User: The target is a DUF4314 domain-containing protein from the Terrabacteria group.

Target sequence: MLKPGTWVKLIHMSDPYAPVPAGTYGIVTFIDSMGTAHVAWENGSSLGLIPGEDEFEIVADLAEIQGKSTG

Starting minibinder: GPPPPERAAPAAESPEDRARQAEIVRKLMAIKMAIQNPAYATPETGLATPEDMLRLLDETEEEAKGVPYKDGYLNTIEIIRDAVRALQ

This is the structural model for those sequences.
């Protein structure tokens, strides 16, 4: 489940007009009442992710980094 | 054409606000990459040391205070700051 502050990487967006390109990273800013995850994308788009229609990865990055601090 | 209603950005966001947020995201990503991959922690990126990363985080924090949904960015910045401090 996405939440504000989650990093995402877009895999595929089914928007025919001006979709966010595959491979673009962004940060979820909020989840609206419809379940759409609104994202601030690195390319300047603010198009939301629609669960069940769009394909994306949750980037599990900083917890992994903190775990690596132990040698 | 306009995005579908479910996908549309909040009505209060201007193109300028979107541009500011994109810059914040790119800066936070650059720091995140430098933490995760030493190949990005170089003089070329300006993120060669944890001190460089913290300096950019401070600048990014001030920028984030002026954009919509700032709490999410500030929270993300604090998570990254903790990760950078763990490198020291």
């Amino acid at each position: 489940m996405l939440k504000p502050g989650t990093w995402v990487k877009l895999i595929h967006m089914s928007d025919p007009y001006a979709p966010v390109p595959a491979g673009t990273y962004g940060i979820v800013t909020f989840i609206d009442s419809m379940g759409t995850a609104h994202v601030a994308w690195e390319n300047g788009s603010s198009l939301g992710l629609i669960p069940g229609e769009d394909e994306f990865e949750i980037v599990a990055d900083l917890a992994e980094i903190q775990g690596k601090s132990t040698g | 054409g306009p995005p579908p209603p479910e996908r549309a950005a909040p009505a209060a966001e201007s193109p300028e606000d979107r541009a500011r947020q994109a810059e914040i995201v790119r800066k936070l990503m650059a720091i995140k990459m430098a933490i995760q991959n030493p190949a990005y922690a170089t003089p070329e990126t300006g993120l060669a040391t944890p001190e460089d990363m913290l300096r950019l985080l401070d600048e990014t924090e001030e920028e984030a205070k002026g954009v919509p949904y700032k709490d999410g960015y500030l929270n993300t910045i604090e998570i990254i700051r903790d990760a950078v401090r763990a490198l020291q």

Reply: All structures and binding changes here are computed predictions, not laboratory measurements.

User: The binder's loop residue Arg7 lies against target Met13, Leu47 and Ile50, hydrogen-bonds to Gly48 and forms salt bridges with Asp15 and Asp54. Is the Arg7Gly candidate a weaker or stronger partner?

Reply: Weaker, the prediction suggests. Gly7 holds no lasting contact, and the binder shifts position. Arginine probably anchors this loop by combining a long hydrocarbon stem with a charged tip.

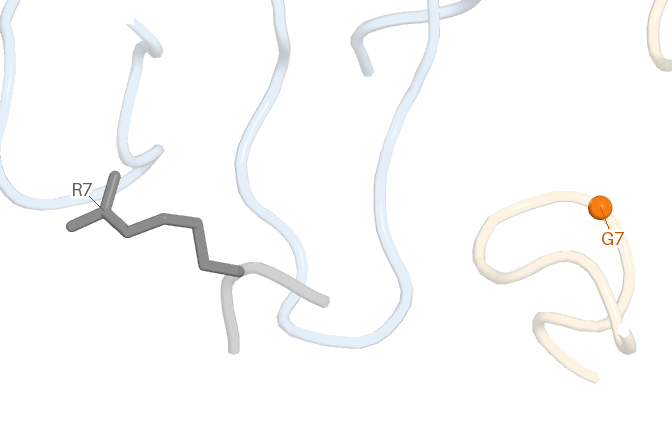
Arg7Gly, with the old binder overlaid on the new pose, the old side chain gray and the new residue orange; target residues, otherwise blue, are too distant to draw. These views use one predicted model apiece and draw its polar contacts as dashes; a bond that most other predictions lack is treated as absent in the text.

User: In helix 1, Arg18 touches target Ser46, and Gln21 grazes target Thr29 and Ala40. Is binding lower or higher after Arg18Thr with Gln21Val?

Reply: Lower, as modelled. Val21 meets target Thr29, but Thr18 has no stable partner, the binder shifts, and its Arg7 loses packing against target Met13 and Asp15. Either edit could be responsible.

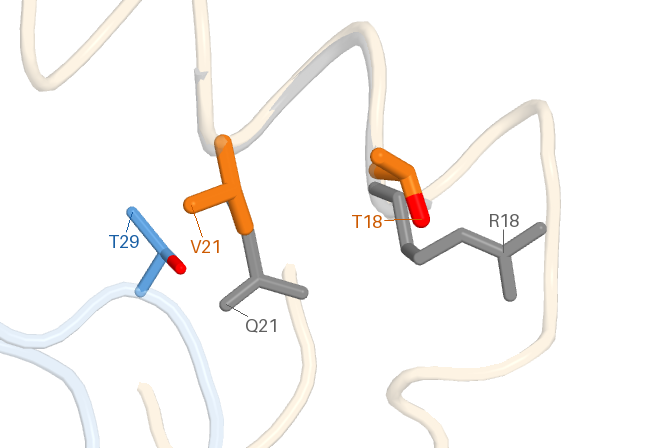
Gln21Val and Arg18Thr with target Thr29, the old binder overlaid on the new pose.

User: Loop residue Ala9 rests on target Ser46. Summarise the binding consequence of Ala9Pro.

Reply: Unaltered predicted binding. Pro9 keeps that contact, and binder Glu13 gains a hydrogen bond to the same serine. The loop seems to tolerate proline's rigidity.

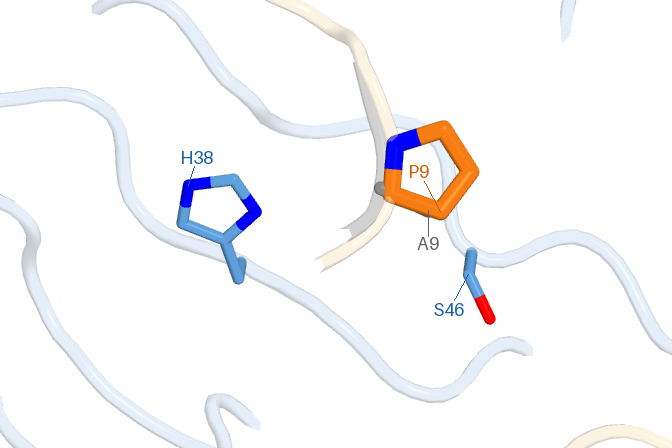
Ala9Pro with target His38 and Ser46.

User: Beside Arg7 and its salt bridges, Ala8 skims target His38. Is Arg7Tyr with Ala8Tyr a weaker or stronger candidate?

Reply: Weaker, by prediction. Tyr7 retains only target Leu47, and Tyr8 finds no lasting partner. Losing arginine's charge is a plausible cause, though the edits are not separated.

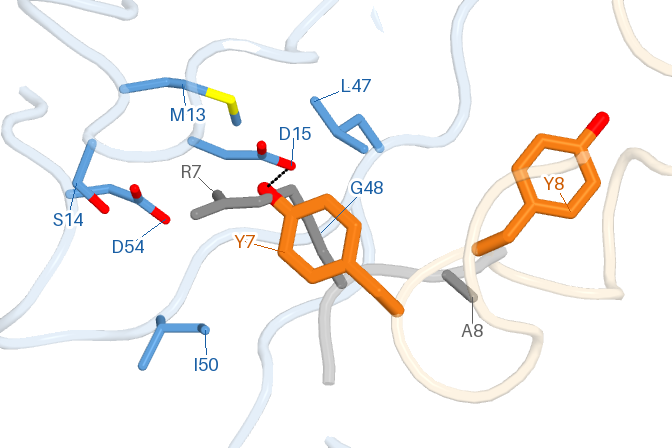
Arg7Tyr and Ala8Tyr with target Asp15, Leu47 and Asp54.

User: Loop residue Glu6 touches target Met34 and makes a backbone hydrogen bond to Thr36; Arg26, in helix 1, bonds to target Glu42's backbone. Is binding lower or higher after Glu6Gln with Arg26Lys?

Reply: Predicted binding is lower. Gln6 disengages, Lys26 touches target Glu42 without the hydrogen bond, and binder Arg7 leaves target Gly48. The cost could arise at either site.

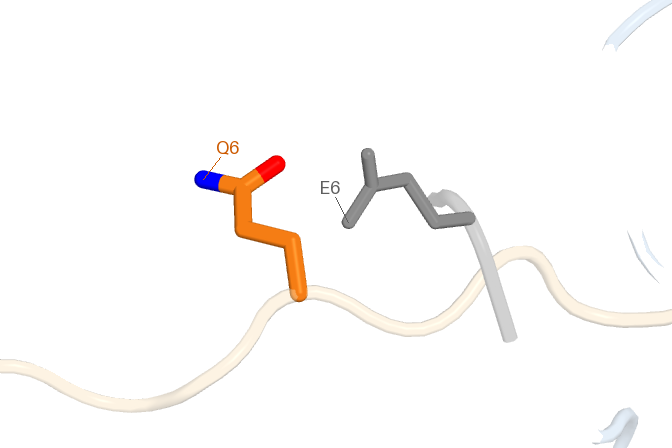
Glu6Gln, the old binder overlaid on the new pose, with no target residue near enough to draw.

User: Ala9 touches target Ser46, and Ile80, in helix 3, grazes target Leu62. Summarise the effect of Ala9Pro with Ile80Gln.

Reply: Essentially unaltered binding is predicted, so the starting design remains the incumbent. Pro9 loses contact, and Gln80 only brushes target Trp7 and Leu62. New hydrogen bonds elsewhere, to target Ala60 and Gly5, may offset one lost to Gly48.

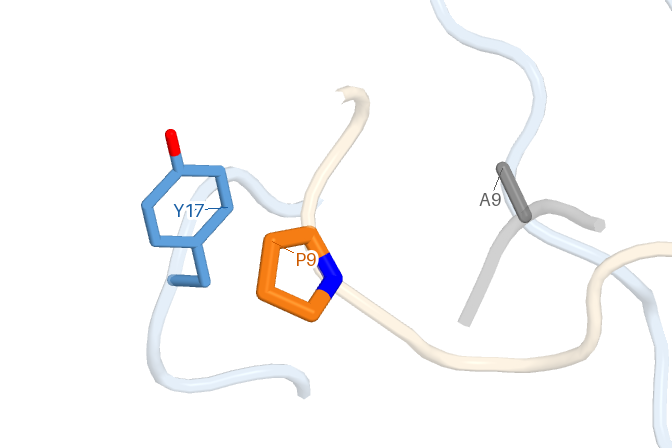
Ala9Pro with target Tyr17, the old binder overlaid on the new pose.

User: Lys32, in helix 1, lies against target Trp7 and Leu62. Is the Lys32Arg candidate a weaker or stronger partner?

Reply: Stronger, the prediction indicates, and it becomes the incumbent. Arg32 keeps both contacts and hydrogen-bonds to target Ala60's backbone, while binder Ala83 meets target Leu62 and Gln66. Arginine's longer, forked side chain probably reaches the backbone carbonyl more readily.

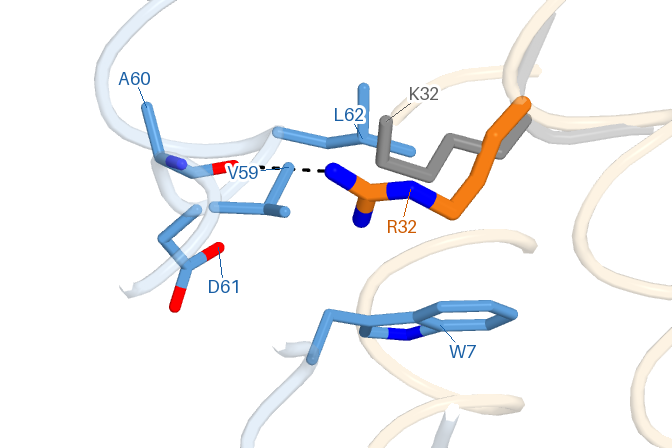
Lys32Arg with target Trp7, Ala60 and Leu62.

User: Met29, in helix 1, touches target Trp7 and Tyr25; loop residue Tyr69 covers target Thr29 and Phe30. Is binding lower or higher after Met29Leu with Tyr69Ala?

Reply: Neither; the prediction is essentially the same. Leu29 keeps both aromatic partners, while Ala69 keeps only target Thr29. New contacts from binder Gln21 to target Ala40 and Trp41 may compensate.

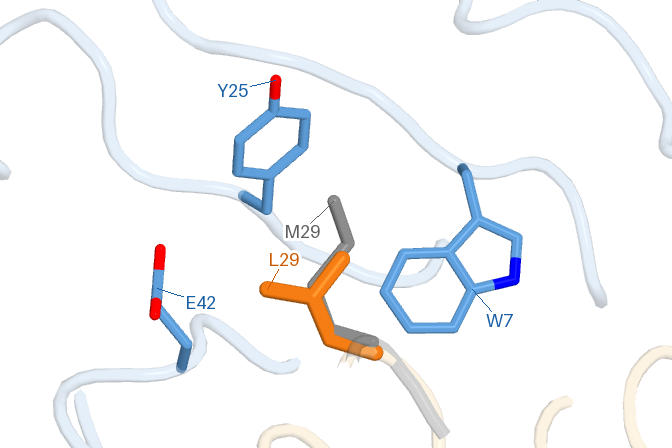
Met29Leu with target Trp7, Tyr25 and Glu42.

User: The incumbent's Glu6 touches target Ile50 and bonds to Thr36, while its Ala9 skims target Ser46. Summarise the consequence of Glu6His with Ala9Pro.

Reply: Unaltered binding, as computed. His6 preserves both interactions, and Pro9 settles against target Ser46. The hydrogen bond uses the binder's backbone, which may explain the tolerance.

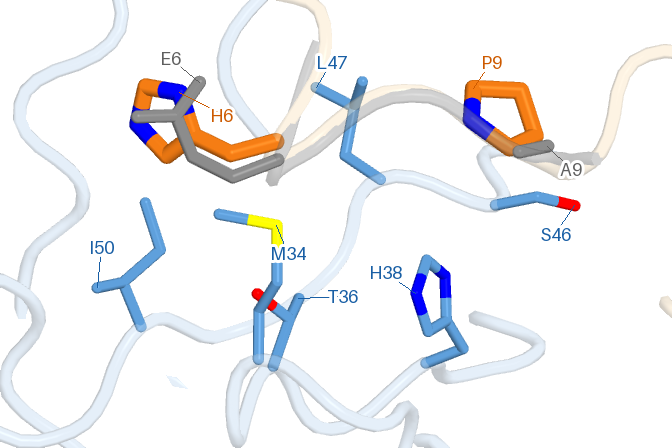
Glu6His and Ala9Pro with target Thr36, Ser46 and Ile50.

User: Gln36, in helix 1, touches target Leu62; Gly72, in helix 3, grazes target Pro4 and Gly5. Is Gln36Glu with Gly72Ala a weaker or stronger candidate?

Reply: Stronger, as modelled, and both edits join Lys32Arg in the incumbent. Glu36 hydrogen-bonds to the backbone of target Leu62 and Ala63, despite the like charge of nearby Asp61. Ala72 fits against target Pro4 and Thr29. A carboxylate suits backbone amides and a methyl adds packing, so either or both may help.

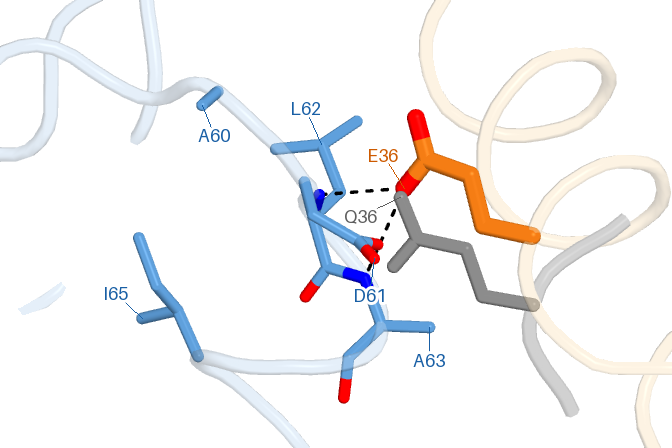
Gln36Glu with target Asp61, Leu62 and Ala63.

User: Arg18 touches target Ser46, and Met29 now meets target Trp7, Tyr25, Glu42 and Leu62. Is binding lower or higher after Arg18Lys with Met29Leu?

Reply: Neither, by prediction. Lys18 only brushes the serine, and Leu29 keeps just the two aromatics, suggesting that the diminished contacts matter little.

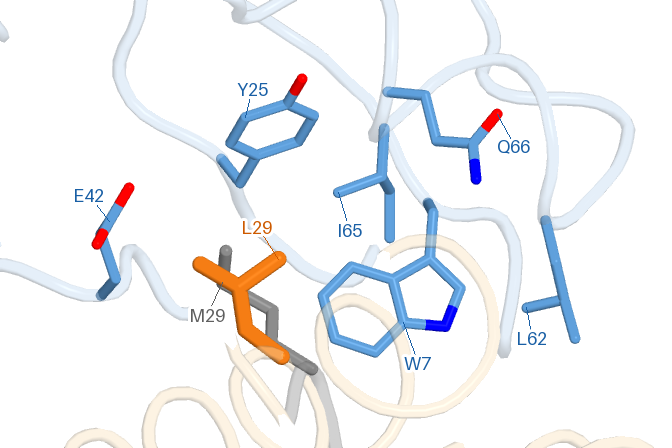
Met29Leu with target Trp7, Tyr25, Glu42 and Leu62.

User: Starting from those same Met29 contacts, summarise the effect of Met29Gln alone.

Reply: Unaltered predicted binding. Gln29 stays against target Trp7 and Tyr25, although binder Arg32 loses its bond to target Ala60. A similarly long polar side chain apparently covers these rings adequately.

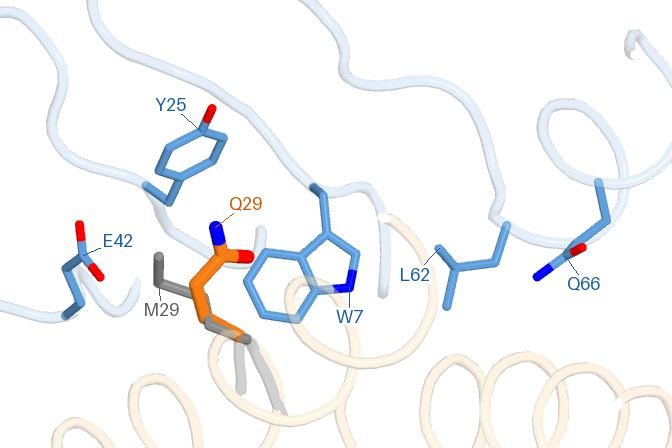
Met29Gln with target Trp7, Tyr25, Glu42 and Leu62.

User: Arg26 touches target Glu42 and bonds to its backbone; Met33, further along helix 1, meets target Leu62 and Ala63. Is Arg26His with Met33Arg weaker or stronger?

Reply: Weaker, the prediction suggests. His26 keeps only the hydrogen bond, and Arg33 trades methionine's contacts for a salt bridge with target Glu42. Lost packing at either position may outweigh that new charge pair.

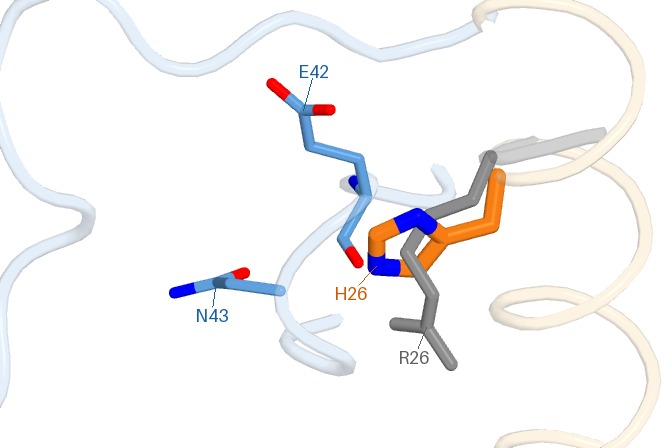
Arg26His with target Glu42 and Asn43.

User: Binder Val25, in helix 1, sits against target Ile27, Ala40 and Glu42. Is binding lower or higher after Val25Tyr?

Reply: Far lower, as computed. The new ring reaches target Trp7 and Tyr25 but leaves Ala40, and binder Arg26 and Met29 both lose contacts. Tyrosine is probably too bulky here and displaces its neighbours.

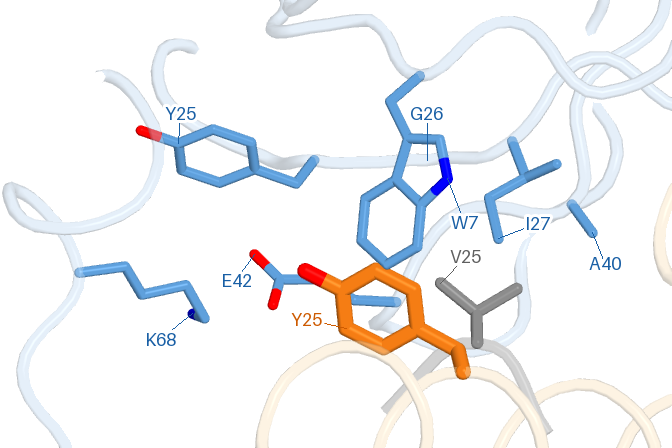
Val25Tyr with target Trp7, Tyr25, Ile27, Ala40 and Glu42.

User: In the loops, Glu6 now only skims target Thr36, and Asn37 grazes target Ala63 and Lys68. Summarise the consequence of Glu6Arg with Asn37Asp.

Reply: Unaltered binding is expected. Arg6 touches target Met34 and Ile50, bonds to Thr36 and forms a salt bridge with Glu53, while binder Asp37 has no stable partner. The added contacts may be worth little, or the edits may cancel.

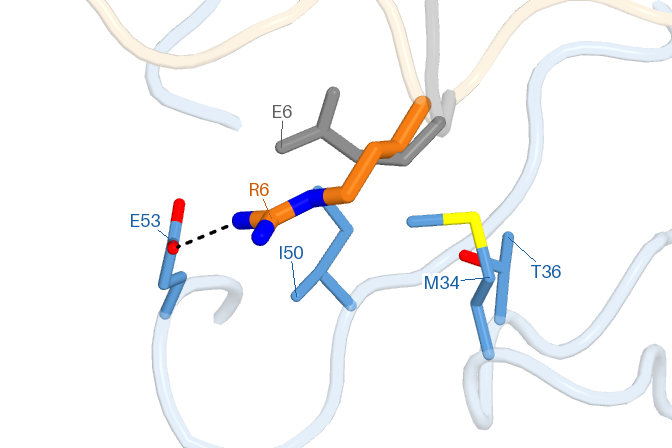
Glu6Arg with target Met34, Thr36, Ile50 and Glu53.

User: Arg32 lies against target Trp7 and Leu62 and bonds to Ala60. Is the Arg32His candidate a weaker or stronger partner?

Reply: Much weaker, by prediction. His32 keeps the packing but not the hydrogen bond, and binder Glu36, Ala72 and Thr76 each lose an interaction. Shorter and mostly uncharged, histidine may unsettle this whole patch.

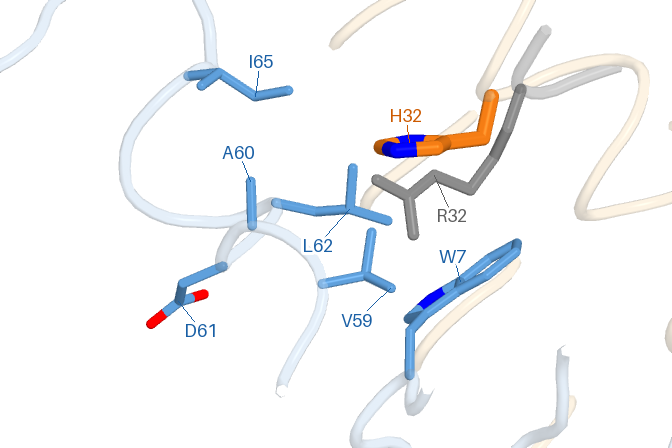
Arg32His with target Trp7, Ala60 and Leu62.

User: Ala22, in helix 1, lightly touches target Trp41, Glu42 and Gly44. Is binding lower or higher after Ala22Tyr?

Reply: Lower, as modelled. Tyr22 bonds to target Gly44's backbone and touches Ser45, but binder Arg26 and Met29 lose their hold on target Glu42. Again, added bulk seems to disturb neighbouring contacts.

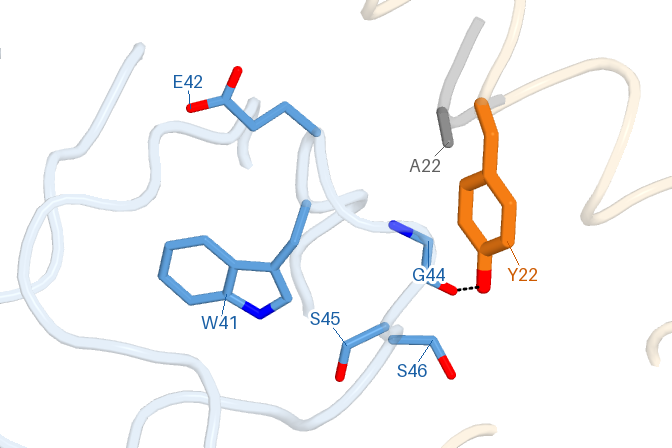
Ala22Tyr with target Glu42, Gly44 and Ser45.

User: Arg18 rests on target Ser46, and Met29 on target Trp7, Tyr25, Glu42 and Leu62. Summarise the effect of Arg18Trp with Met29Val.

Reply: Unaltered computed binding. Trp18 keeps the serine and Val29 the two aromatics, which appears to be enough.

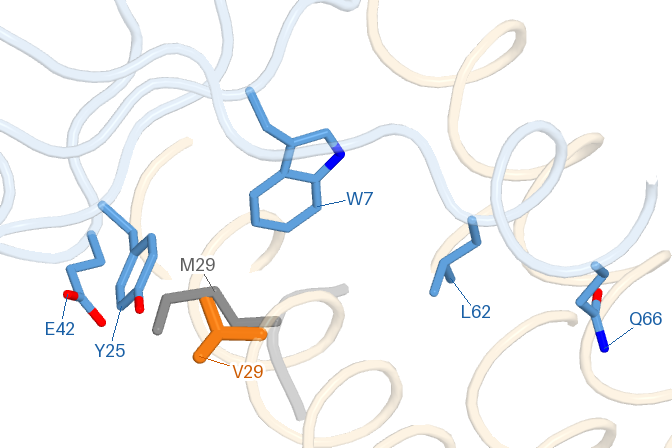
Met29Val with target Trp7, Tyr25, Glu42 and Leu62.

User: Binder loop residue Tyr40 has no lasting target contact. Is the Tyr40Arg candidate a weaker or stronger partner?

Reply: Weaker, the prediction indicates. Arg40 makes no lasting contact either, and the interface contacts do not explain the decline.

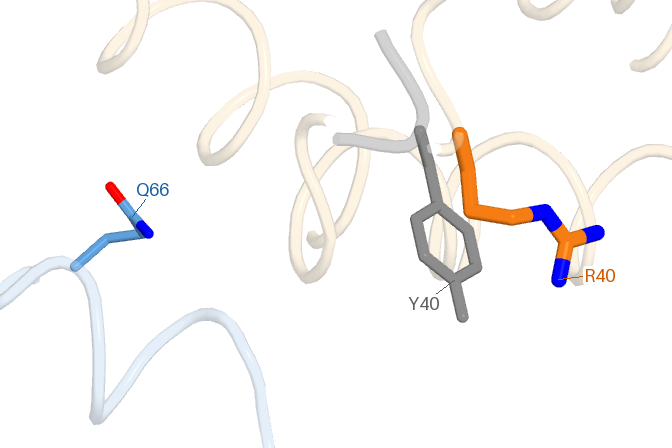
Tyr40Arg with target Gln66.

User: Which design is best overall, and what does this target want?

Reply: The incumbent carrying Lys32Arg, Gln36Glu and Gly72Ala, which has a confidently modelled interface and far better predicted binding than the start.

Its sequence: GPPPPERAAPAAESPEDRARQAEIVRKLMAIRMAIENPAYATPETGLATPEDMLRLLDETEEEAKGVPYKDAYLNTIEIIRDAVRALQ

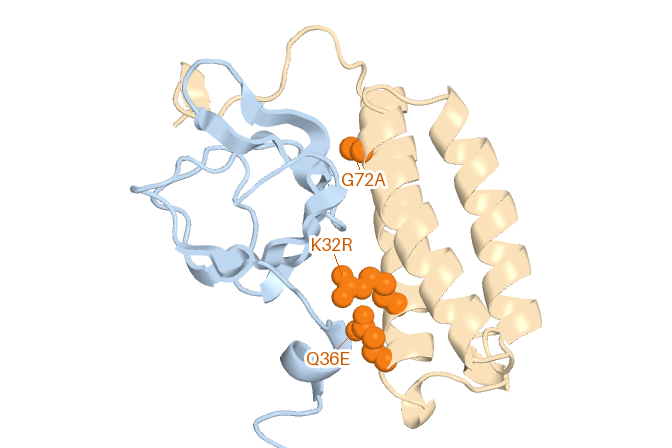
The final complex, target pale blue and binder pale orange, with side chains that differ from the start as orange spheres.

The predictions favor arginine at binder position 32, lying against target Trp7 and Leu62 within reach of Ala60's backbone. They also favor arginine at position 7, spanning target Met13, Leu47 and Ile50 and pairing with Asp54. Binder Glu36 and Ala72 are favored as a pair, one accepting backbone hydrogen bonds and the other adding compact packing.

Near target Glu42, they favor small side chains at binder positions 22 and 25, and probably Arg26, though it changes only alongside other edits. Position 29 accepts methionine, leucine, glutamine or valine, all of which cover target Trp7 and Tyr25.

They disfavor tyrosine at binder position 22 or 25, histidine at 32, removing Arg7 and, for unclear reasons, arginine at 40. Bulk that gains contacts at its neighbours' expense is predicted to be a poor trade.